Mutations in a nanobody against a YCII-related domain-containing protein

Target, a YCII-related domain-containing protein from Alphaproteobacteria: MAMKTFLALYMGSDTPMDPSSLSDETKTKGMAAWGQWMADHAAAVVDGGGPLGKTKKTGADGVSDIRNRVAGYVIVRAESHEAAAAMFENHPHFAIFPGDSVEIMERLPVPGQG

Starting nanobody, numbered sequentially along the chain: QVQLVESGGGLVQPGGSLRLSCAASGSIASIYVIGWYRQAPGKQRELVAHISNRGTTGYADSVKGRFTISRDNAKNTVYLQMNSLKPEDTAVYYCNELGGWIRDWLNGDGDGGRSWGQGTQVTVSS

Modelled complex:
């Protein structure tokens, strides 16, 4: 069975969230739900991910500081793009924590590596 | 909070075997997924194997078939059995909660607490 690899990006809102503004109840529930998500999908996880920091953009006009809304990531395997996206339904990032969404993209095979 | 301590590293010849231990200071059943990671000098830390609180396992392609992760709830320990060792397996090995970075993030501003243990050195040398 051919499995595909997906990069999932935890997308934040336009305003970065300050974790210190979250109630103890929200933190406790969110951590438990996140841990449970990891356990439920342990067989599919390739890289447990992490938070992402500030963004520098290197372009034709040089290097600048910008802000995108990418707050973190995880890498998973699944049979299809639809299956990968379904893994993140009701994810604690946006269901409990004030995240916006999760964006899932296939890590395409590099041509000529075959 | 539960602490995880690595042990069992050493010097071994190519093709040899080692068994690493990840011992918990409290109930390991309270940790949803535990992963073994490794970091060679000058390289990024990489996940090599993990096991959930329900026994589901996963492995990096580079170690699949050679490494086996297991857990013993009675001993509060997760093991990494490493067989057919190669020079490229040389690294410091760490255990930690998979996805545990959310706990560090929630601990807030400037408290960059150390969530990683000291690790255990594995050296595979001919």
């Amino acid at each position: 069975m051919a499995m595909k690899t997906f990069l999932a990006l935890y997308m934040g809102s336009d305003t970065p969230m300050d974790p210190s503004s979250l109630s103890d109840e929200t933190k406790t529930k969110g951590m438990a739900a996140w841990g449970q998500w990891m356990a439920d999908h342990a067989a599919a996880v390739v890289d447990g991910g992490g938070p992402l920091g500030k963004t520098k953009k290197t372009g034709a006009d040089g290097v600048s500081d910008i802000r995108n809304r990418v707050a973190g990531y995880v890498i998973v395997r699944a049979e299809s793009h639809e299956a990968a996206a379904a893994m993140f339904e009701n994810h604690p990032h946006f269901a409990i924590f004030p995240g916006d969404s999760v964006e899932i993209m296939e890590r395409l095979p590099v041509p000529g590596q075959g | 909070q539960v602490q995880l301590v690595e042990s069992g590293g050493g010097l071994v010849q190519p093709g040899g075997s080692l068994r690493l231990s990840c011992a918990a200071s409290g109930s390991i059943a309270s940790i949803y997924v535990i992963g073994w990671y490794r970091q060679a000098p000058g390289k990024q830390r990489e996940l090599v194997a993990h096991i959930s609180n329900r026994g589901t396992t996963g492995y990096a392609d580079s170690v699949k078939g050679r490494f086996t992760i297991s857990r013993d709830n009675a001993k509060n320990t997760v093991y990494l059995q490493m067989n057919s060792l190669k020079p490229e397996d040389t690294a410091v090995y760490y255990c930690n909660e998979l996805g545990g970075w959310i706990r560090d993030w929630l601990n807030g501003d400037g408290d960059g607490g150390r969530s990683w243990g000291q690790g255990t050195q594995v050296t595979v040398s001919s």

All structures and effects on binding described here are computed predictions, not laboratory measurements.

1. The first design puts lysine in place of Arg103, a CDR3 residue lying against the target's Met31. Next to the starting nanobody, which remains the running best, it is predicted to bind about equally well. Lysine keeps the contact, probably because it too has a long hydrocarbon stem to lay against methionine.

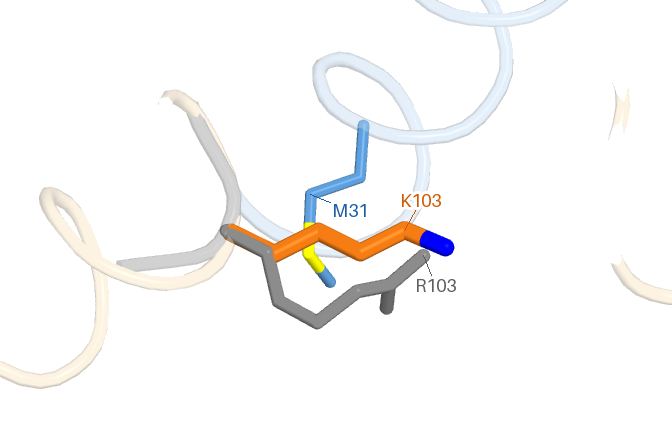
Arg103 to lysine beside Met31, with the old side chain gray, the new one orange and target residues blue. Each close-up shows one of several predicted models, with close polar atoms joined by dashes; the text follows the consensus of the predictions, so the two can differ.

2. Threonine goes in place of Tyr32, which in CDR1 covers the target's helical residues Gly35, Gln36 and Ala39. Set against the running best, this variant is a weaker predicted binder. No reliable pose emerges, but threonine is probably too short to span that surface.

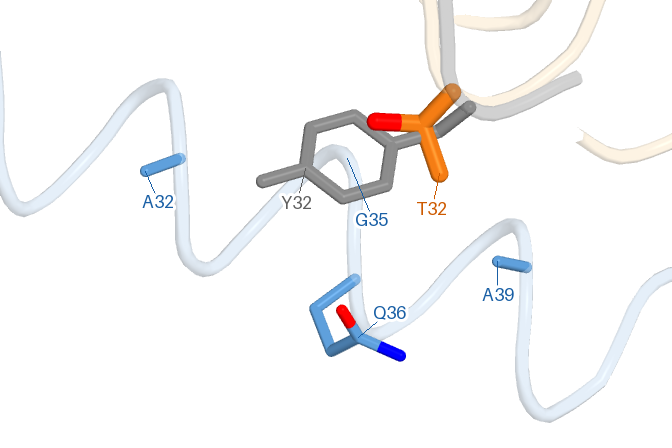
Tyr32 to threonine, with target residues Gly35, Gln36 and Ala39.

3. Proline in place of Arg103 again alters the residue touching the target's Met31. The mutation greatly weakens predicted affinity. The binder's placement becomes uncertain; proline restricts the backbone and may distort CDR3.

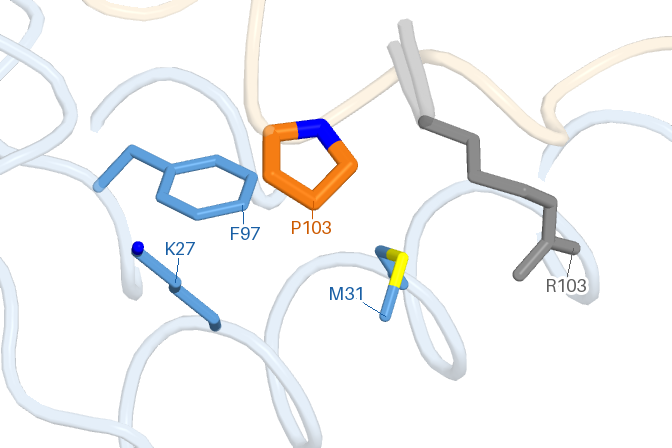
Arg103 to proline, laid onto the earlier pose, with target residues Lys27, Met31 and Phe97.

4. Phenylalanine is tried in place of Leu98, a CDR3 residue nestled against the target's Met38, Val45 and Gly48. The predicted change in binding is a decrease. Without a dependable pose the cause is conjecture, but a rigid ring may not fit the space leucine fills.

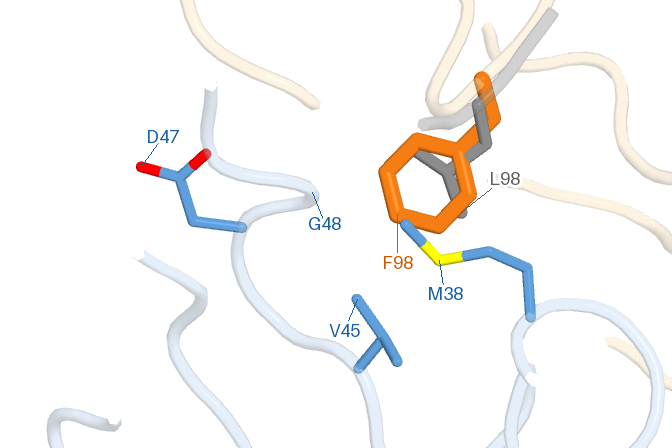
Leu98 to phenylalanine, with target residues Met38, Val45 and Gly48.

5. This design has tyrosine in place of Ser52, which in CDR2 rests on the target's Ala39. Next to the running best, it is predicted to bind far worse. No convincing complex forms, suggesting too little room for a ring so close to the helix.

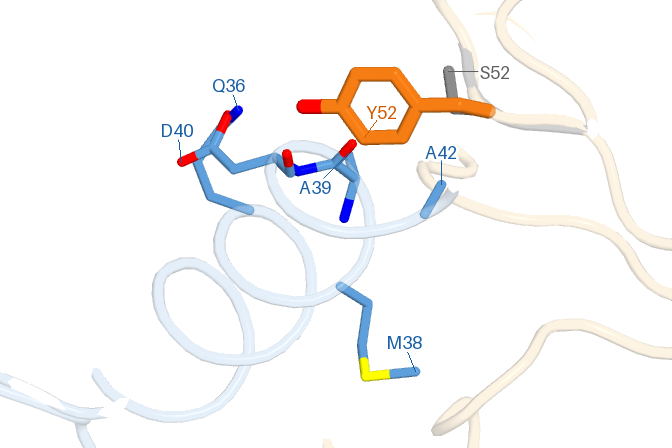
Ser52 to tyrosine, laid onto the earlier pose, with Ala39 and neighboring target residues.

6. Aspartate in place of Arg54 reverses the charge of a CDR2 residue that forms a salt bridge with the target's Asp40. The variant, set against the running best, is a weaker binder in the prediction. It adopts a different pose, in which Asp54 only grazes the target's Thr28. Repulsion from Asp40 plausibly disfavors the original arrangement.

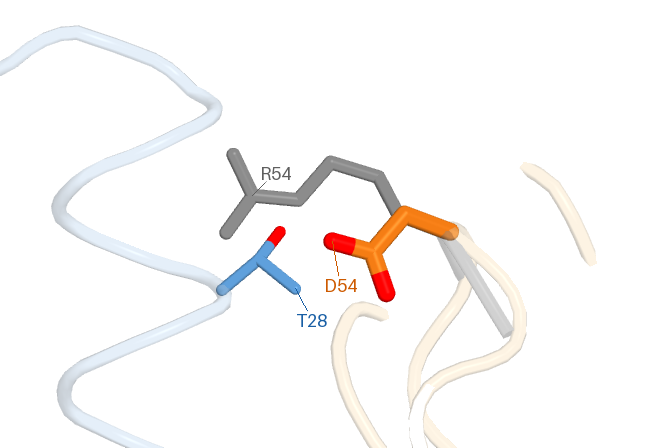
Arg54 to aspartate, with the old binder laid onto the new pose and target residue Thr28.

7. Aspartate goes in place of Asn53, a CDR2 residue that just brushes the target's Ala39. Predicted affinity weakens sharply, and the pose is unresolved. So faint a contact does not explain the loss, though the new charge may be unwelcome near the target's Asp40.

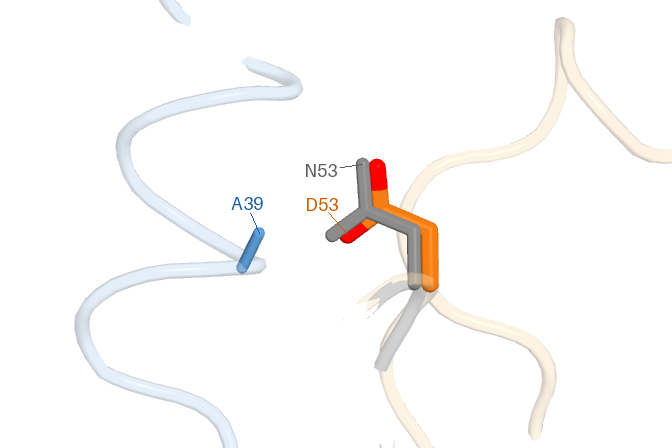
Asn53 to aspartate, with target residue Ala39.

8. Asparagine is tried in place of Arg103, the partner of the target's Met31. The computed result is a decrease in binding. Asparagine still touches Met31, but the binder's Trp101 loses its hydrogen bond to the backbone of target Gly48. Together with lysine and proline, this suggests that a long, flexible, positive side chain best supports the loop.

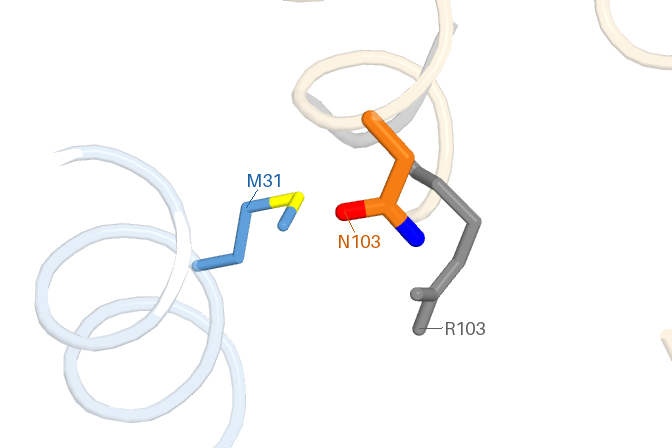
Arg103 to asparagine, with target residue Met31.

9. Aspartate in place of Leu98 changes the residue facing the target's Met38, Val45 and Gly48. Next to the running best, the variant is expected to bind far worse. It has no trustworthy pose. Burying a charge on this nonpolar patch is probably costly, and the phenylalanine result implies that shape matters too.

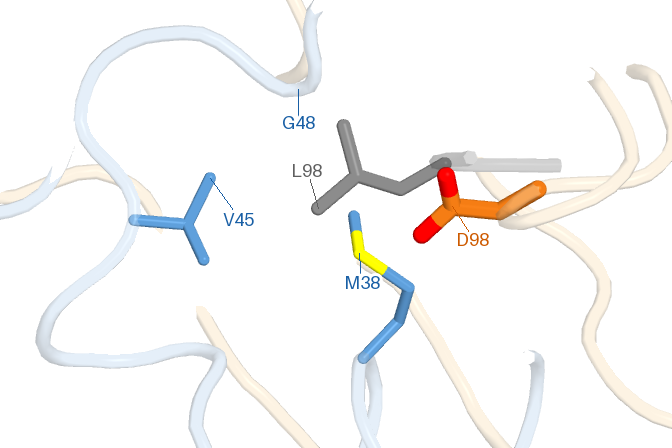
Leu98 to aspartate, with target residues Met38, Val45 and Gly48.

10. This design has methionine in place of His50, which in CDR2 touches the target's Ala42 and hydrogen-bonds to its backbone. Set against the running best, it is a weaker predicted binder. The complex is poorly defined, perhaps because methionine cannot supply that hydrogen bond.

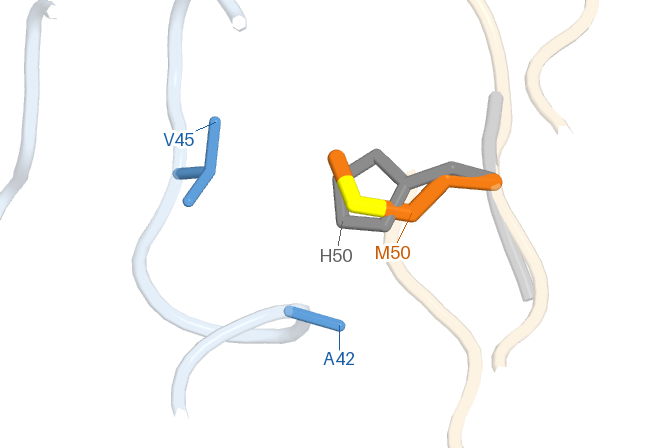
His50 to methionine, with target residues Ala42 and Val45.

11. Glutamine goes in place of Trp101. This CDR3 residue lies against the target's Tyr10, Trp34, Gly49, Gly50 and Pro51, and hydrogen-bonds to the backbone of Gly48 and Gly49. The mutation severely weakens predicted affinity, leaving no credible pose. Glycines expose flat backbone that suits a broad ring, and glutamine presumably cannot cover it.

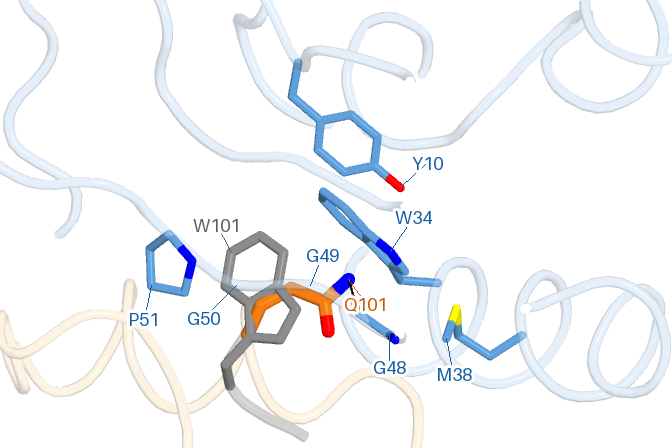
Trp101 to glutamine, with target residues Tyr10, Trp34 and Gly48 through Pro51.

12. Isoleucine is tried in place of Trp105, a CDR3 residue leaning on the target's Pro19. The predicted change in binding is an increase, and this design becomes the running best. Ile105 contacts the target's Pro51 instead. The smaller side chain may let the loop settle closer to the patch that the binder's Trp101 occupies.

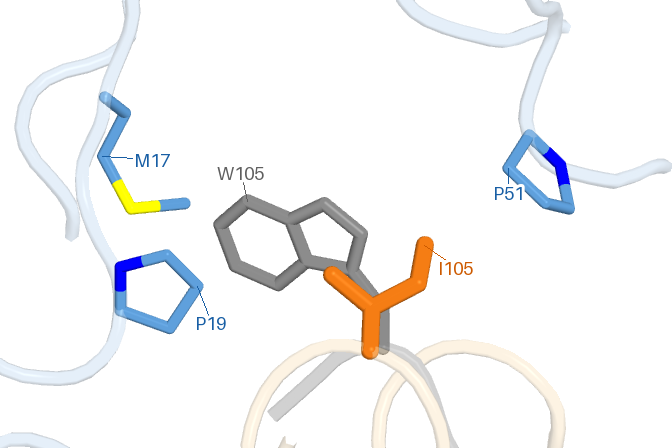
Trp105 to isoleucine, with target residues Met17, Pro19 and Pro51.

13. Glutamine in place of Tyr32 revisits the contact with the target's Gly35, Gln36 and Ala39. Next to the running best, the variant is predicted to bind worse. Gln32 touches Gly35 and hydrogen-bonds to both the backbone and side chain of Gln36, but leaves Ala39. These bonds apparently do not repay the loss of the ring's coverage.

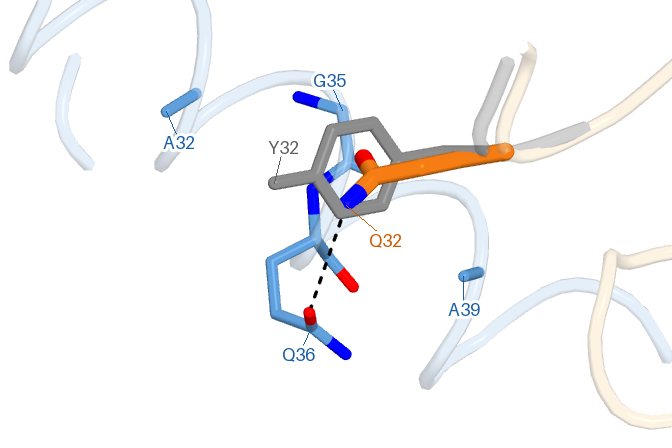
Tyr32 to glutamine, with target residues Gly35, Gln36 and Ala39.

14. This design has tyrosine in place of Gly58, a CDR2 residue with no lasting target contact. Set against the running best, it is a stronger predicted binder and is carried forward. Tyr58 reaches the target's Val46, and the binder's His50 gains a hydrogen bond to the backbone of target Val45. The ring probably covers unused nonpolar surface and steadies this edge of the interface.

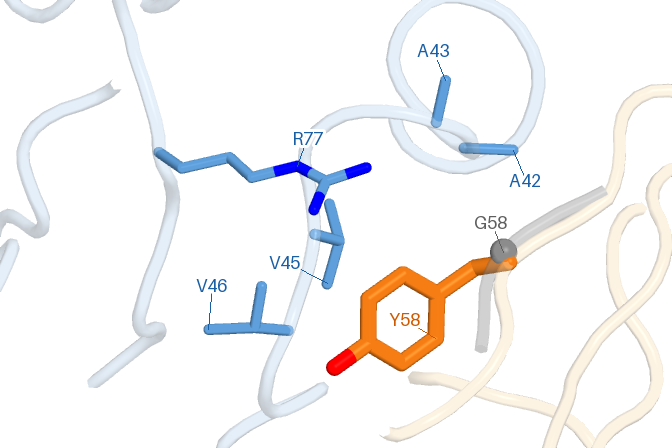
Gly58 to tyrosine, with Val45, Val46 and neighboring target residues.

15. Isoleucine goes in place of Leu106, which in CDR3 contacts the target's Lys27, Met31 and Phe97 and makes a backbone hydrogen bond to Lys27. The mutation improves predicted affinity and joins the running best. Ile106 keeps the same neighbors without the hydrogen bond, so the contacts do not explain the gain. Branching nearer the backbone may steady the loop.

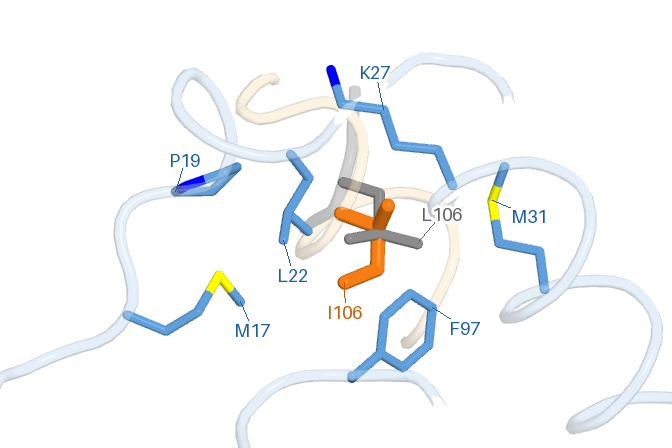
Leu106 to isoleucine, with target residues including Lys27, Met31 and Phe97.

16. Serine is tried in place of Arg54, the salt-bridge partner of the target's Asp40. Predicted binding is essentially unchanged, and the running best keeps arginine. Ser54 makes no persistent contact. The bridge therefore seems dispensable, and the earlier loss with aspartate more likely reflects its negative charge.

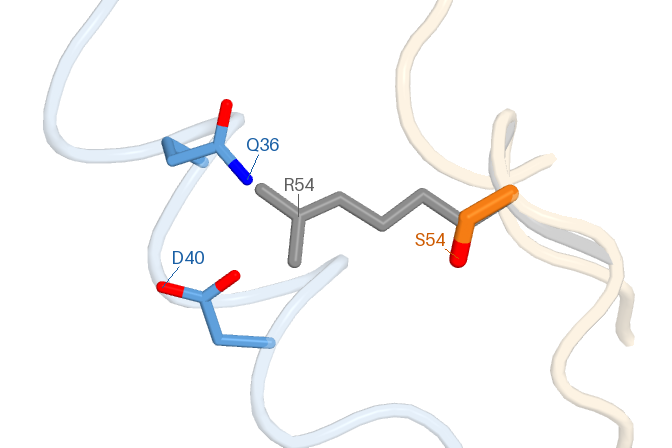
Arg54 to serine, with target residues Gln36 and Asp40.

17. Serine in place of Tyr32 alters the residue spanning the target's Gly35, Gln36 and Ala39. Next to the running best, the variant is predicted to bind worse and is set aside. Ser32 touches only Gly35, hydrogen-bonding to its backbone, while the binder's Ile106 picks up the target's Leu22. As with threonine and glutamine, a smaller polar group seems a poor substitute for the ring.

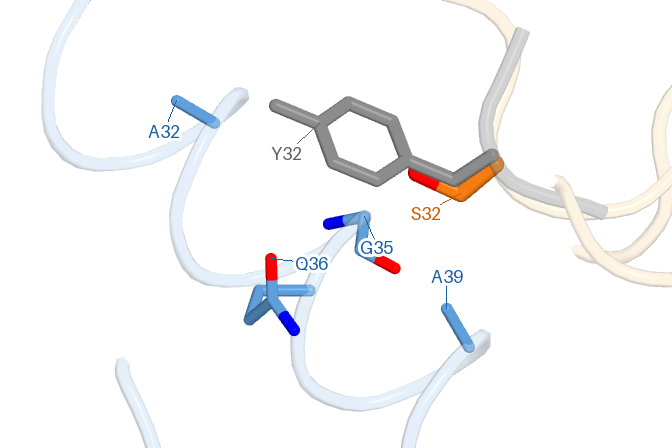
Tyr32 to serine, with target residues Gly35, Gln36 and Ala39.

The best design overall carries tyrosine in place of Gly58 and isoleucine in place of both Trp105 and Leu106. It is predicted to bind far better than the start, with a confidently modelled interface.

Final nanobody: QVQLVESGGGLVQPGGSLRLSCAASGSIASIYVIGWYRQAPGKQRELVAHISNRGTTYYADSVKGRFTISRDNAKNTVYLQMNSLKPEDTAVYYCNELGGWIRDIINGDGDGGRSWGQGTQVTVSS

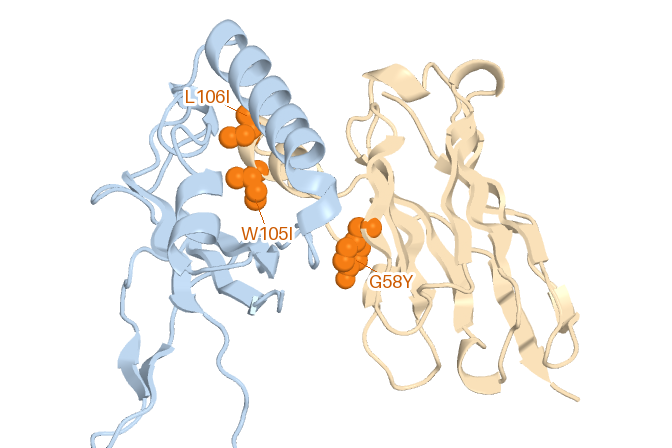
The final complex, with the target pale blue, the binder pale orange and the mutated side chains as orange spheres.

For this target, the predictions favor close-fitting aromatic and aliphatic side chains, supported by hydrogen bonds to the target's backbone. In CDR3, they favor Trp101 on the target's glycine-rich loop, Leu98 against Met38 and Val45, Ile105 on Pro51, and Ile106 against Lys27, Met31 and Phe97. Binder position 103, beside Met31, accepts arginine or lysine. In the other loops, they favor Tyr32 across the target's helix, a small residue at 52 against Ala39, His50 bonding to the backbone of Ala42 and Val45, and Tyr58 on Val46. The salt bridge from binder position 54 appears optional.

The predictions disfavor aspartate at binder positions 53, 54 and 98, bulky rings at 52 and 98, proline or asparagine at 103, and methionine at 50. They also disfavor trading the rings at 32 and 101 for smaller polar side chains, even when, as at 32, new hydrogen bonds form.